# Fitting a minibinder to a TonB C-terminal domain

How can a small protein cover oily side chains without stranding the charges beside them? That is the problem posed by this TonB C-terminal domain-containing protein from a Planctomycetaceae bacterium, where the site mixes aromatic rings, arginines and aspartates.

The target sequence is: MKPYVGLTLLIVGTASLASAGESPAFKVIEVQQTGGFAGVNITYRITPDGEYTRKSRQGTVKGKLDAKQTKTLANAVTAINWEKLPAKLHDPNVADDFVYEMHFIIGEKTHRVTADGTVARKNAYLKPILMTLFKIQRMPVK

The 86-residue starting binder is: SNPGTKPFKVTKDDGDVVEVEVDKTKDPNRSAILILLKADDPVTRKDLIKLAEKIKDPKLRKKVIAEIKATPNGPENPKKLLKLLQ

A model of the two together, with the target as the first chain:
Amino acid sequence: MKPYVGLTLLIVGTASLASAGESPAFKVIEVQQTGGFAGVNITYRITPDGEYTRKSRQGTVKGKLDAKQTKTLANAVTAINWEKLPAKLHDPNVADDFVYEMHFIIGEKTHRVTADGTVARKNAYLKPILMTLFKIQRMPVK
Amino acid sequence: SNPGTKPFKVTKDDGDVVEVEVDKTKDPNRSAILILLKADDPVTRKDLIKLAEKIKDPKLRKKVIAEIKATPNGPENPKKLLKLLQ
Repeated sequence: MKPYVGLTLLIVGTASLASAGESPAFKVIEVQQTGGFAGVNITYRITPDGEYTRKSRQGTVKGKLDAKQTKTLANAVTAINWEKLPAKLHDPNVADDFVYEMHFIIGEKTHRVTADGTVARKNAYLKPILMTLFKIQRMPVK
Repeated sequence: SNPGTKPFKVTKDDGDVVEVEVDKTKDPNRSAILILLKADDPVTRKDLIKLAEKIKDPKLRKKVIAEIKATPNGPENPKKLLKLLQ
């Protein structure tokens, strides 16, 4: 009986491509939060495994989101329709707001969004991103 | 948790809920403003005024609200407010 090339057909083509189909929803999310009453300047960096840094005048915090929050963040980024999301979300009638400058590094592309806090929390695409930042900001400085 | 403190929930205008440990013997709204400012929490002026409006001592409440409204944004500005709340 001929060895029907079962090894070649079954293994090589499909097995090799499986790892490529699991690309993360993003490479890095970087956010700078500025303004508000106290004039904060906080930078966040989050990788797809849920590891993060938060840098502020009080110091640097490193941590890791739990698996559920990591998946929620990944799903939130995947759900963004970049053609519908403006690069700048500003309400000129709101004073004393925070400004979030967001960089989403996805594959070879960087998507930049600058948003006022009150606008971002009402935006269906940005609200889950903002909720993740709030969880990170509540971690104690060590 | 510390036996001399209790949890106090602050609901911000953006819907975020922050829980702080406040001294059981003190006004929780006064204590919450102090804690949030010391932590560089991204509170807004609107959030701070909402807390200050609930301060029980009417003389302190009036002073705190006036200071929040009069203070421009900046990293040095909470110092006067912090002194008032201490």

All structures here, and all judgments of whether binding rises, falls or holds, come from computation rather than measurement. Substitutions are always in the binder, and each mutant is compared with the working design, the best one so far.

## The binder's first two helices

Ala39→Asn alters the first helix of the starting binder, which has no reliable docking position and so no contacts to assign. Is it worth keeping? Yes, predicted binding improves greatly, and this becomes the working design. Asn39 only grazes target Gln58, too little to explain the gain.

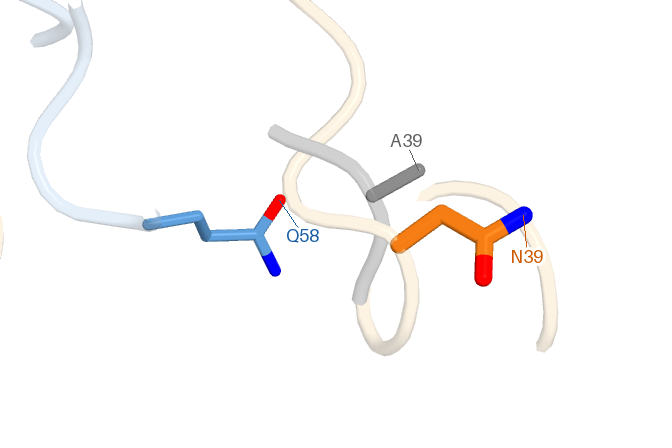
Ala39→Asn beside target Gln58, with the old side chain in gray, the new one in orange and target residues in blue. Only one of the repeated predictions is pictured each time, with dashes for its possible hydrogen bonds; the text counts only contacts that most of the models share.

Leu48→Thr changes a second-helix residue that rests against target Phe37. Does predicted binding drop? Yes, steeply, and the mutant has no dependable placement. Threonine, shorter and more polar, probably covers the ring poorly.

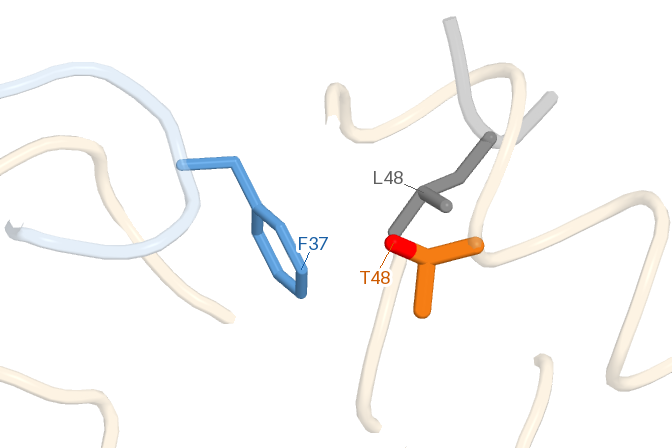
Leu48→Thr with target Phe37.

## The binder's hairpin and positions beyond it

Asp14→Tyr replaces a residue in the turn between two strands, where it hydrogen-bonds to target Tyr100 and lies against target Gly117 and Phe134. Is this a gain, a loss or neutral? It is a large predicted loss, with no convincing complex. The turn may need a compact, acidic side chain.

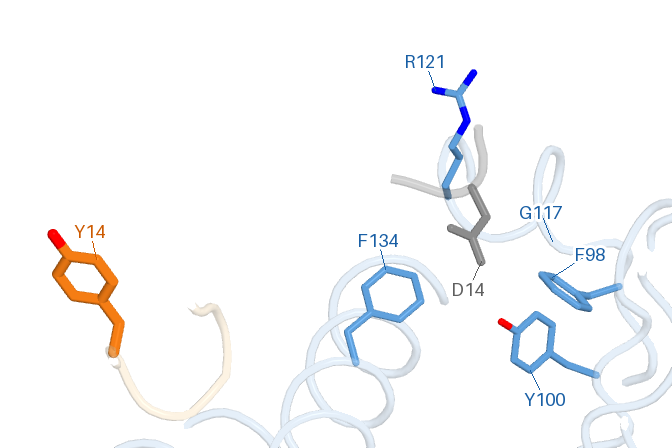
Asp14→Tyr among target Phe98, Tyr100, Gly117, Arg121 and Phe134.

Asp14→His + Asp16→Gly + Leu81→Ile revisits that turn. Asp16, in the second strand, contacts target Phe134 and forms a salt bridge with target Arg138, while Leu81, in the fourth helix, meets target Phe37. Is affinity expected to increase? No, a decrease is expected. His14 keeps only the Phe134 contact, Gly16 just brushes Arg138, and Ile81 still meets Phe37. Other contacts around Phe37 rearrange, and binder Val43 loses its backbone hydrogen bond to it. No single substitution can be blamed.

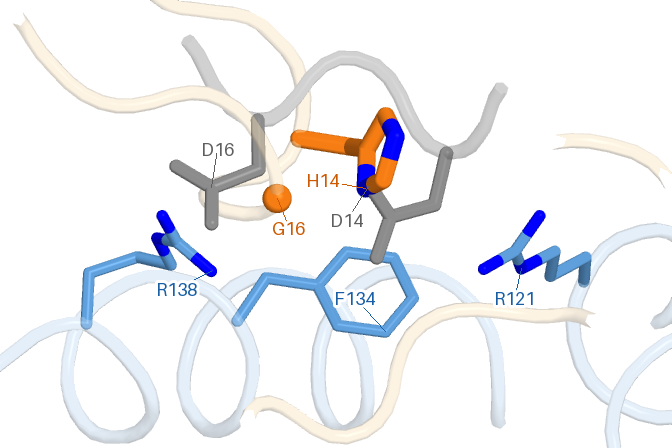
Asp14→His + Asp16→Gly near target Arg121, Phe134 and Arg138.

In Asp13→Ser + Leu37→Lys + Asp41→His, the original Asp13 touches target Thr118 and makes a backbone hydrogen bond with target Arg121. Leu37, in the first helix, leans on target Phe37, and loop residue Asp41 has no lasting partner. Is the mutant better, worse or the same? It is predicted to be much worse, without a credible docking position. Putting a charge in place of leucine is a plausible cause, though it is not tested alone.

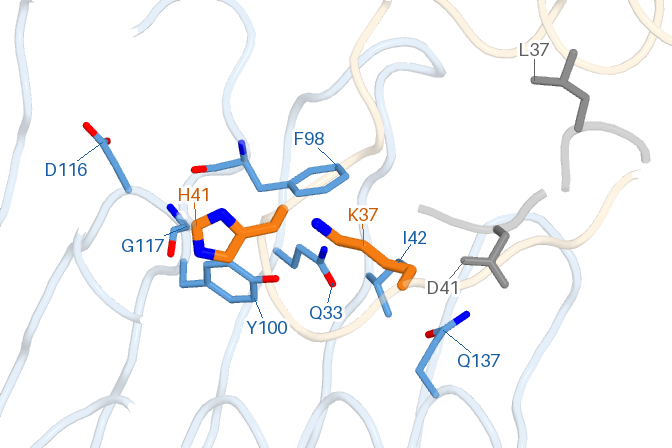
Leu37→Lys + Asp41→His, with target residues including Ile42, Phe98, Tyr100 and Gln137.

Gly15→Glu + Pro75→Asp + Pro78→Lys adds three charges. Gly15 skims target Arg121 and Phe134, Pro75 skims target Ala38 and Arg57, and Pro78 sits against target Phe37. Would the set be worth adopting? No, predicted binding declines sharply and the placement becomes uncertain. Glycine permits unusual backbone angles and proline stiffens loops, so any of the three could disturb the binder's shape.

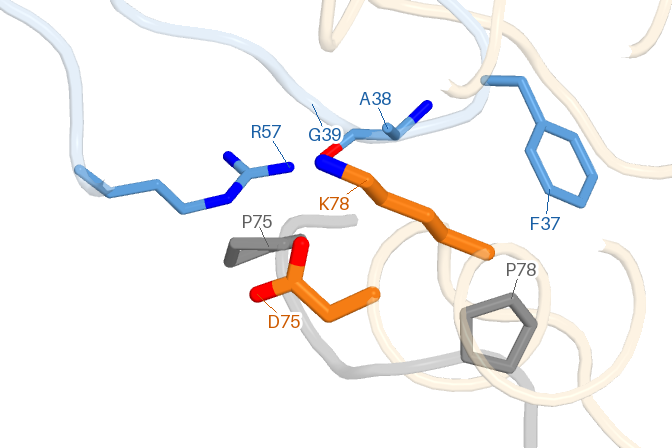
Pro75→Asp + Pro78→Lys near target Phe37, Ala38, Gly39 and Arg57.

## Loops facing the target's Phe37

Val43→Pro changes a loop residue whose backbone hydrogen-bonds to the backbone of target Phe37. Does modelled binding fall? Yes, a long way, leaving no trustworthy complex. Proline lacks an amide hydrogen and restricts the chain, either of which could spoil that pairing.

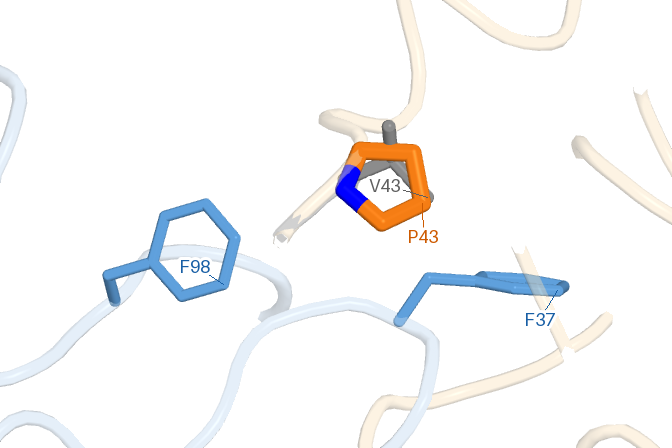
Val43→Pro with target Phe37 and Phe98.

Leu37→Ile + Asn39→Glu + Val43→Ala alters that same loop residue, along with the leucine against target Phe37 and the asparagine grazing target Gln58. Gain, loss or neutral? The prediction is a heavy loss, with no settled placement. Alanine can still make a backbone hydrogen bond, so the cause may lie in side-chain shape or the added charge at position 39.

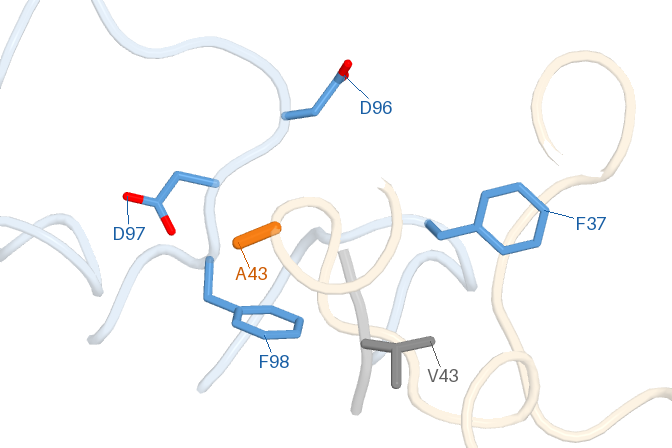
Val43→Ala near target Phe37, Asp96, Asp97 and Phe98.

Pro75→Ala replaces a loop proline that only lightly touches target Ala38 and Arg57. Should affinity rise? No, it is expected to fall. Ala75 brushes target Phe37 and Ala38, while binder Asn73 loses its contact with Phe37 and binder Asp14 its contact with target Gly117. The proline probably helps by holding its loop in shape.

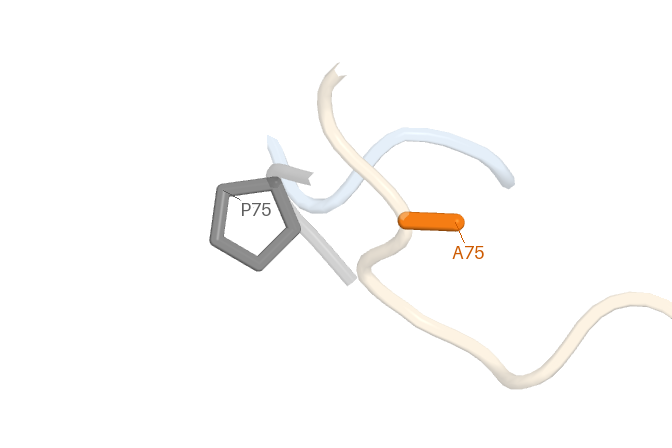
Pro75→Ala, with no target residue close enough to be drawn.

## Strands near the target's Arg138

Lys12→Trp changes a first-strand residue with no persistent target contact. Better, worse or the same? Predicted binding is far worse, and no reliable complex emerges. The contacts offer no explanation.

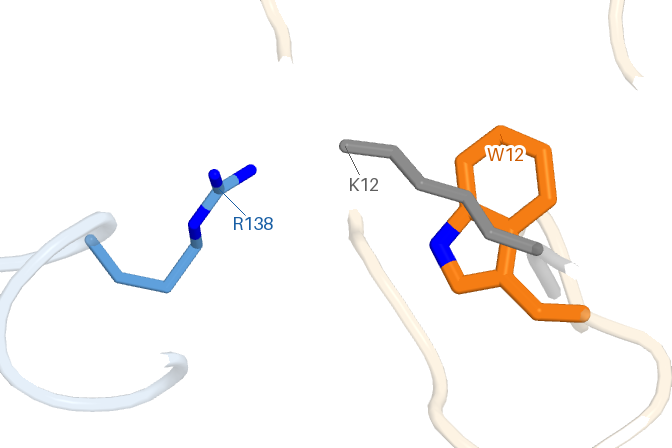
Lys12→Trp near target Arg138.

Asp16→Ser replaces the aspartate that touches target Phe134 and pairs with target Arg138. Is it worth keeping? Yes, predicted binding improves, and the mutant becomes the working design. Ser16 keeps the Phe134 contact without the salt bridge. Binder Asp13 trades its backbone hydrogen bond with target Arg121 for a salt bridge, and binder Asp14 shifts from target Tyr100 and Gly117 to Arg121. Removing a charge may let this acidic turn settle more comfortably. The earlier glycine also removed it, but is more flexible and came with other substitutions.

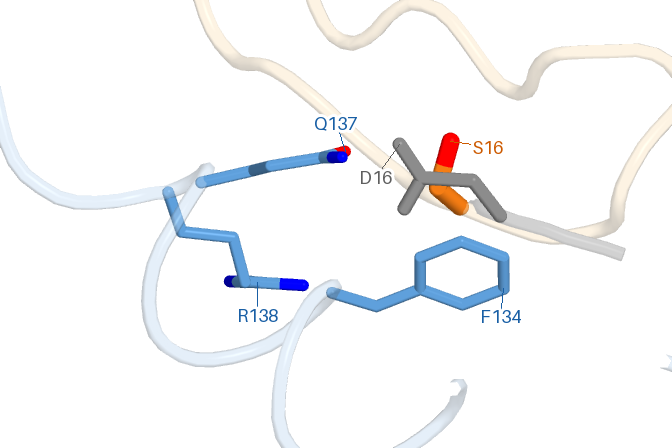
Asp16→Ser beside target Phe134, Gln137 and Arg138.

Gly4→Asn + Ser16→Asp + Pro75→Gln changes a loop glycine with no regular partner, the serine on target Phe134, and the proline skimming target Ala38, Gly39 and Arg57. Does predicted binding drop? Yes, severely. Asn4 finds no steady partner, Asp16 restores the salt bridge with target Arg138, and Gln75 grazes only Ala38. Binder Asn73 again loses target Phe37. The result fits the single-substitution preferences for serine at 16 and proline at 75, though their shares cannot be separated.

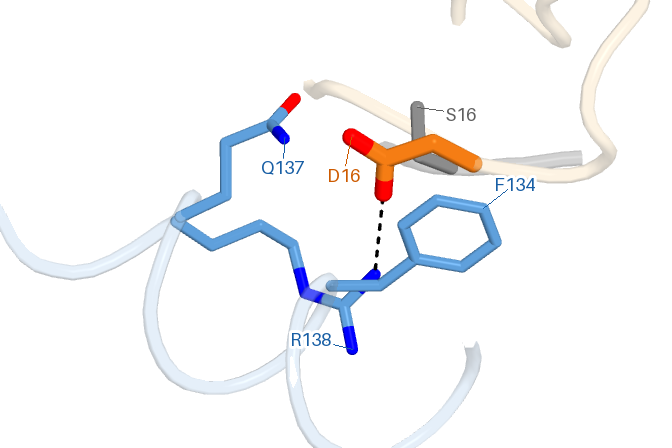
Ser16→Asp beside target Phe134, Gln137 and Arg138.

## Charged residues around the site

Asp40→Tyr replaces a loop residue that forms a salt bridge with target Arg57. Is this a gain, a loss or neutral? It is a large computed loss. Tyr40 lies against Arg57, and binder Lys12 and Asn39 gain hydrogen bonds to target Gln137 and Gln58, respectively. These apparently cannot make up for the missing charge pair.

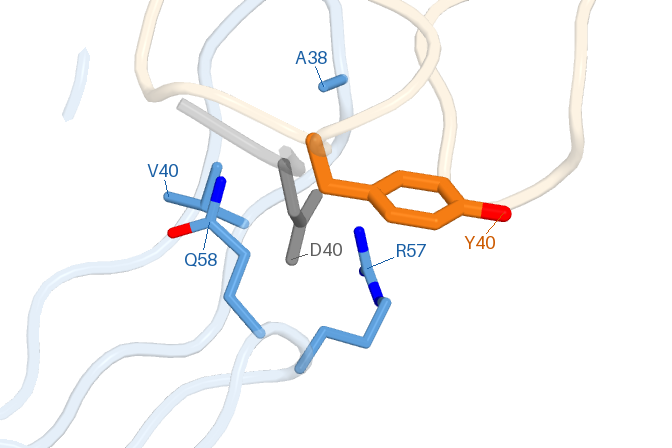
Asp40→Tyr among target Ala38, Val40, Arg57 and Gln58.

Asp41→Lys reverses the charge of the next residue, which now just reaches target Val40. Is an increase in affinity expected? No, a decrease is. Lys41 hydrogen-bonds to the backbone of target Gln137 but comes close to target Arg54, and repulsion between the two positive charges may outweigh that bond.

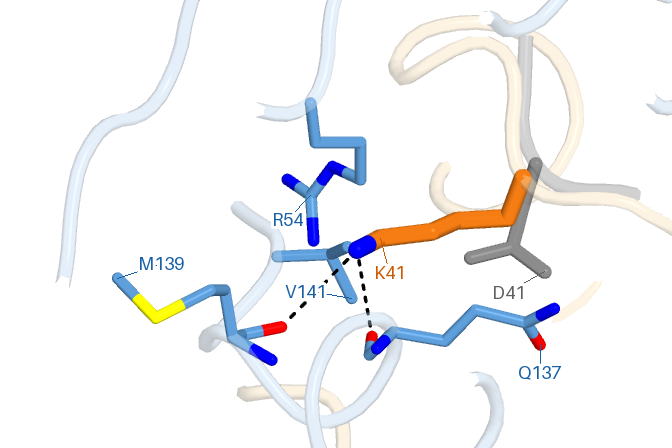
Asp41→Lys near target Arg54, Gln137, Met139 and Val141.

Asp13→Gln + Ile68→Leu + Pro75→Val replaces the aspartate paired with target Arg121, a third-helix isoleucine grazing target Phe37, and the proline near target Ala38, Gly39 and Arg57. Is it better, worse or the same? The prediction is much worse, with no dependable placement. Losing the charge or the proline could each contribute.

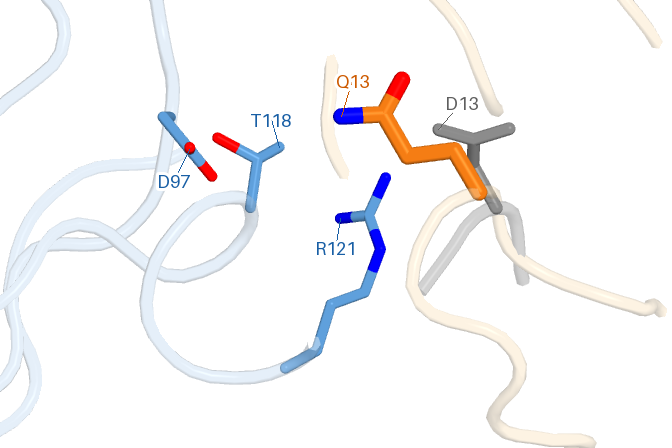
Asp13→Gln near target Asp97, Thr118 and Arg121.

In Asn2→Ser + Val17→Ile + Thr44→Lys, Asn2 has no lasting contact, strand residue Val17 brushes target Arg138, and loop residue Thr44 rests on target Phe98. Would these be worth adopting? Yes, predicted binding improves, and all three are kept. Ser2 and Ile17 behave much like their predecessors. Lys44 stays on Phe98 and adds a salt bridge with target Asp97, while binder Asp13 and Asp14 lose their contacts with target Arg121. The lysine is the likeliest contributor, although no mutant isolates it.

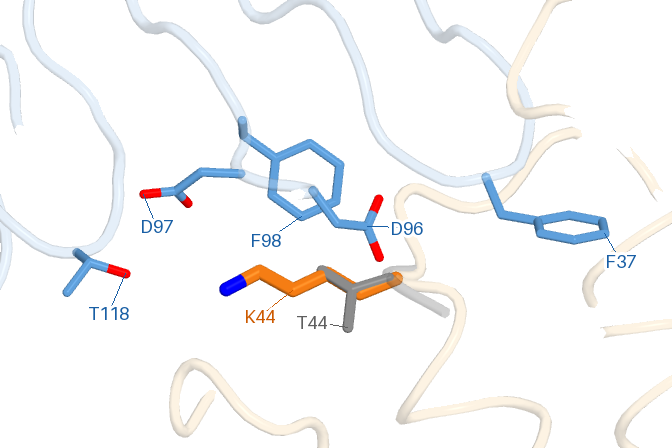
Thr44→Lys among target Phe37, Asp96, Asp97, Phe98 and Thr118.

## The whole interface

The best design overall carries Asn2→Ser + Asp16→Ser + Val17→Ile + Ala39→Asn + Thr44→Lys. It is predicted to bind far better than the starting binder, with a confidently modelled interface.

Its sequence is: SSPGTKPFKVTKDDGSIVEVEVDKTKDPNRSAILILLKNDDPVKRKDLIKLAEKIKDPKLRKKVIAEIKATPNGPENPKKLLKLLQ

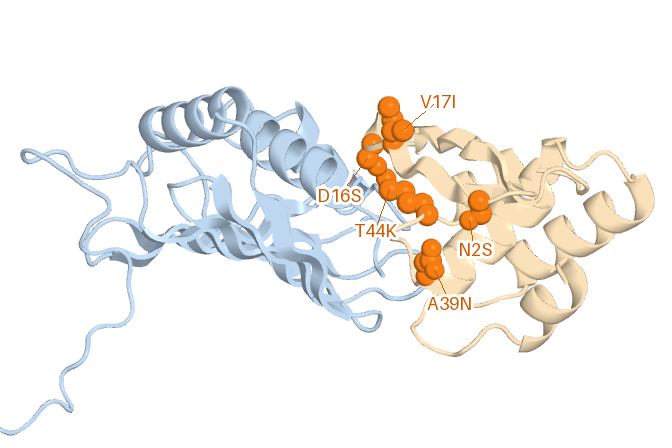
The final complex, with the target in pale blue, the binder in pale orange and side chains that differ from the start as orange spheres.

The predictions favor a binder that surrounds target Phe37. Binder Leu37, Leu48 and Leu81 supply hydrophobic surface, helped by Arg45, Thr71 and Asn73, while Val43 and Gly74 pair with its backbone. Binder Pro42 covers target Val40, Ile42 and Phe98.

Around that center, they favor matched charges: an acid at binder position 40 for target Arg57 and, less certainly, a lysine at 44 for target Asp97. Binder Arg45 and Asn73 add hydrogen bonds to target Asp96. Against target Phe134, compact side chains fare best, aspartate at 14 and serine at 16, even at the cost of a salt bridge. Binder Asn39 and Pro75 are favored despite touching little.

The predictions argue against a small polar residue at binder position 48, proline at 43, a positive charge at 41, and bulky aromatic rings at 12, 14 or 40.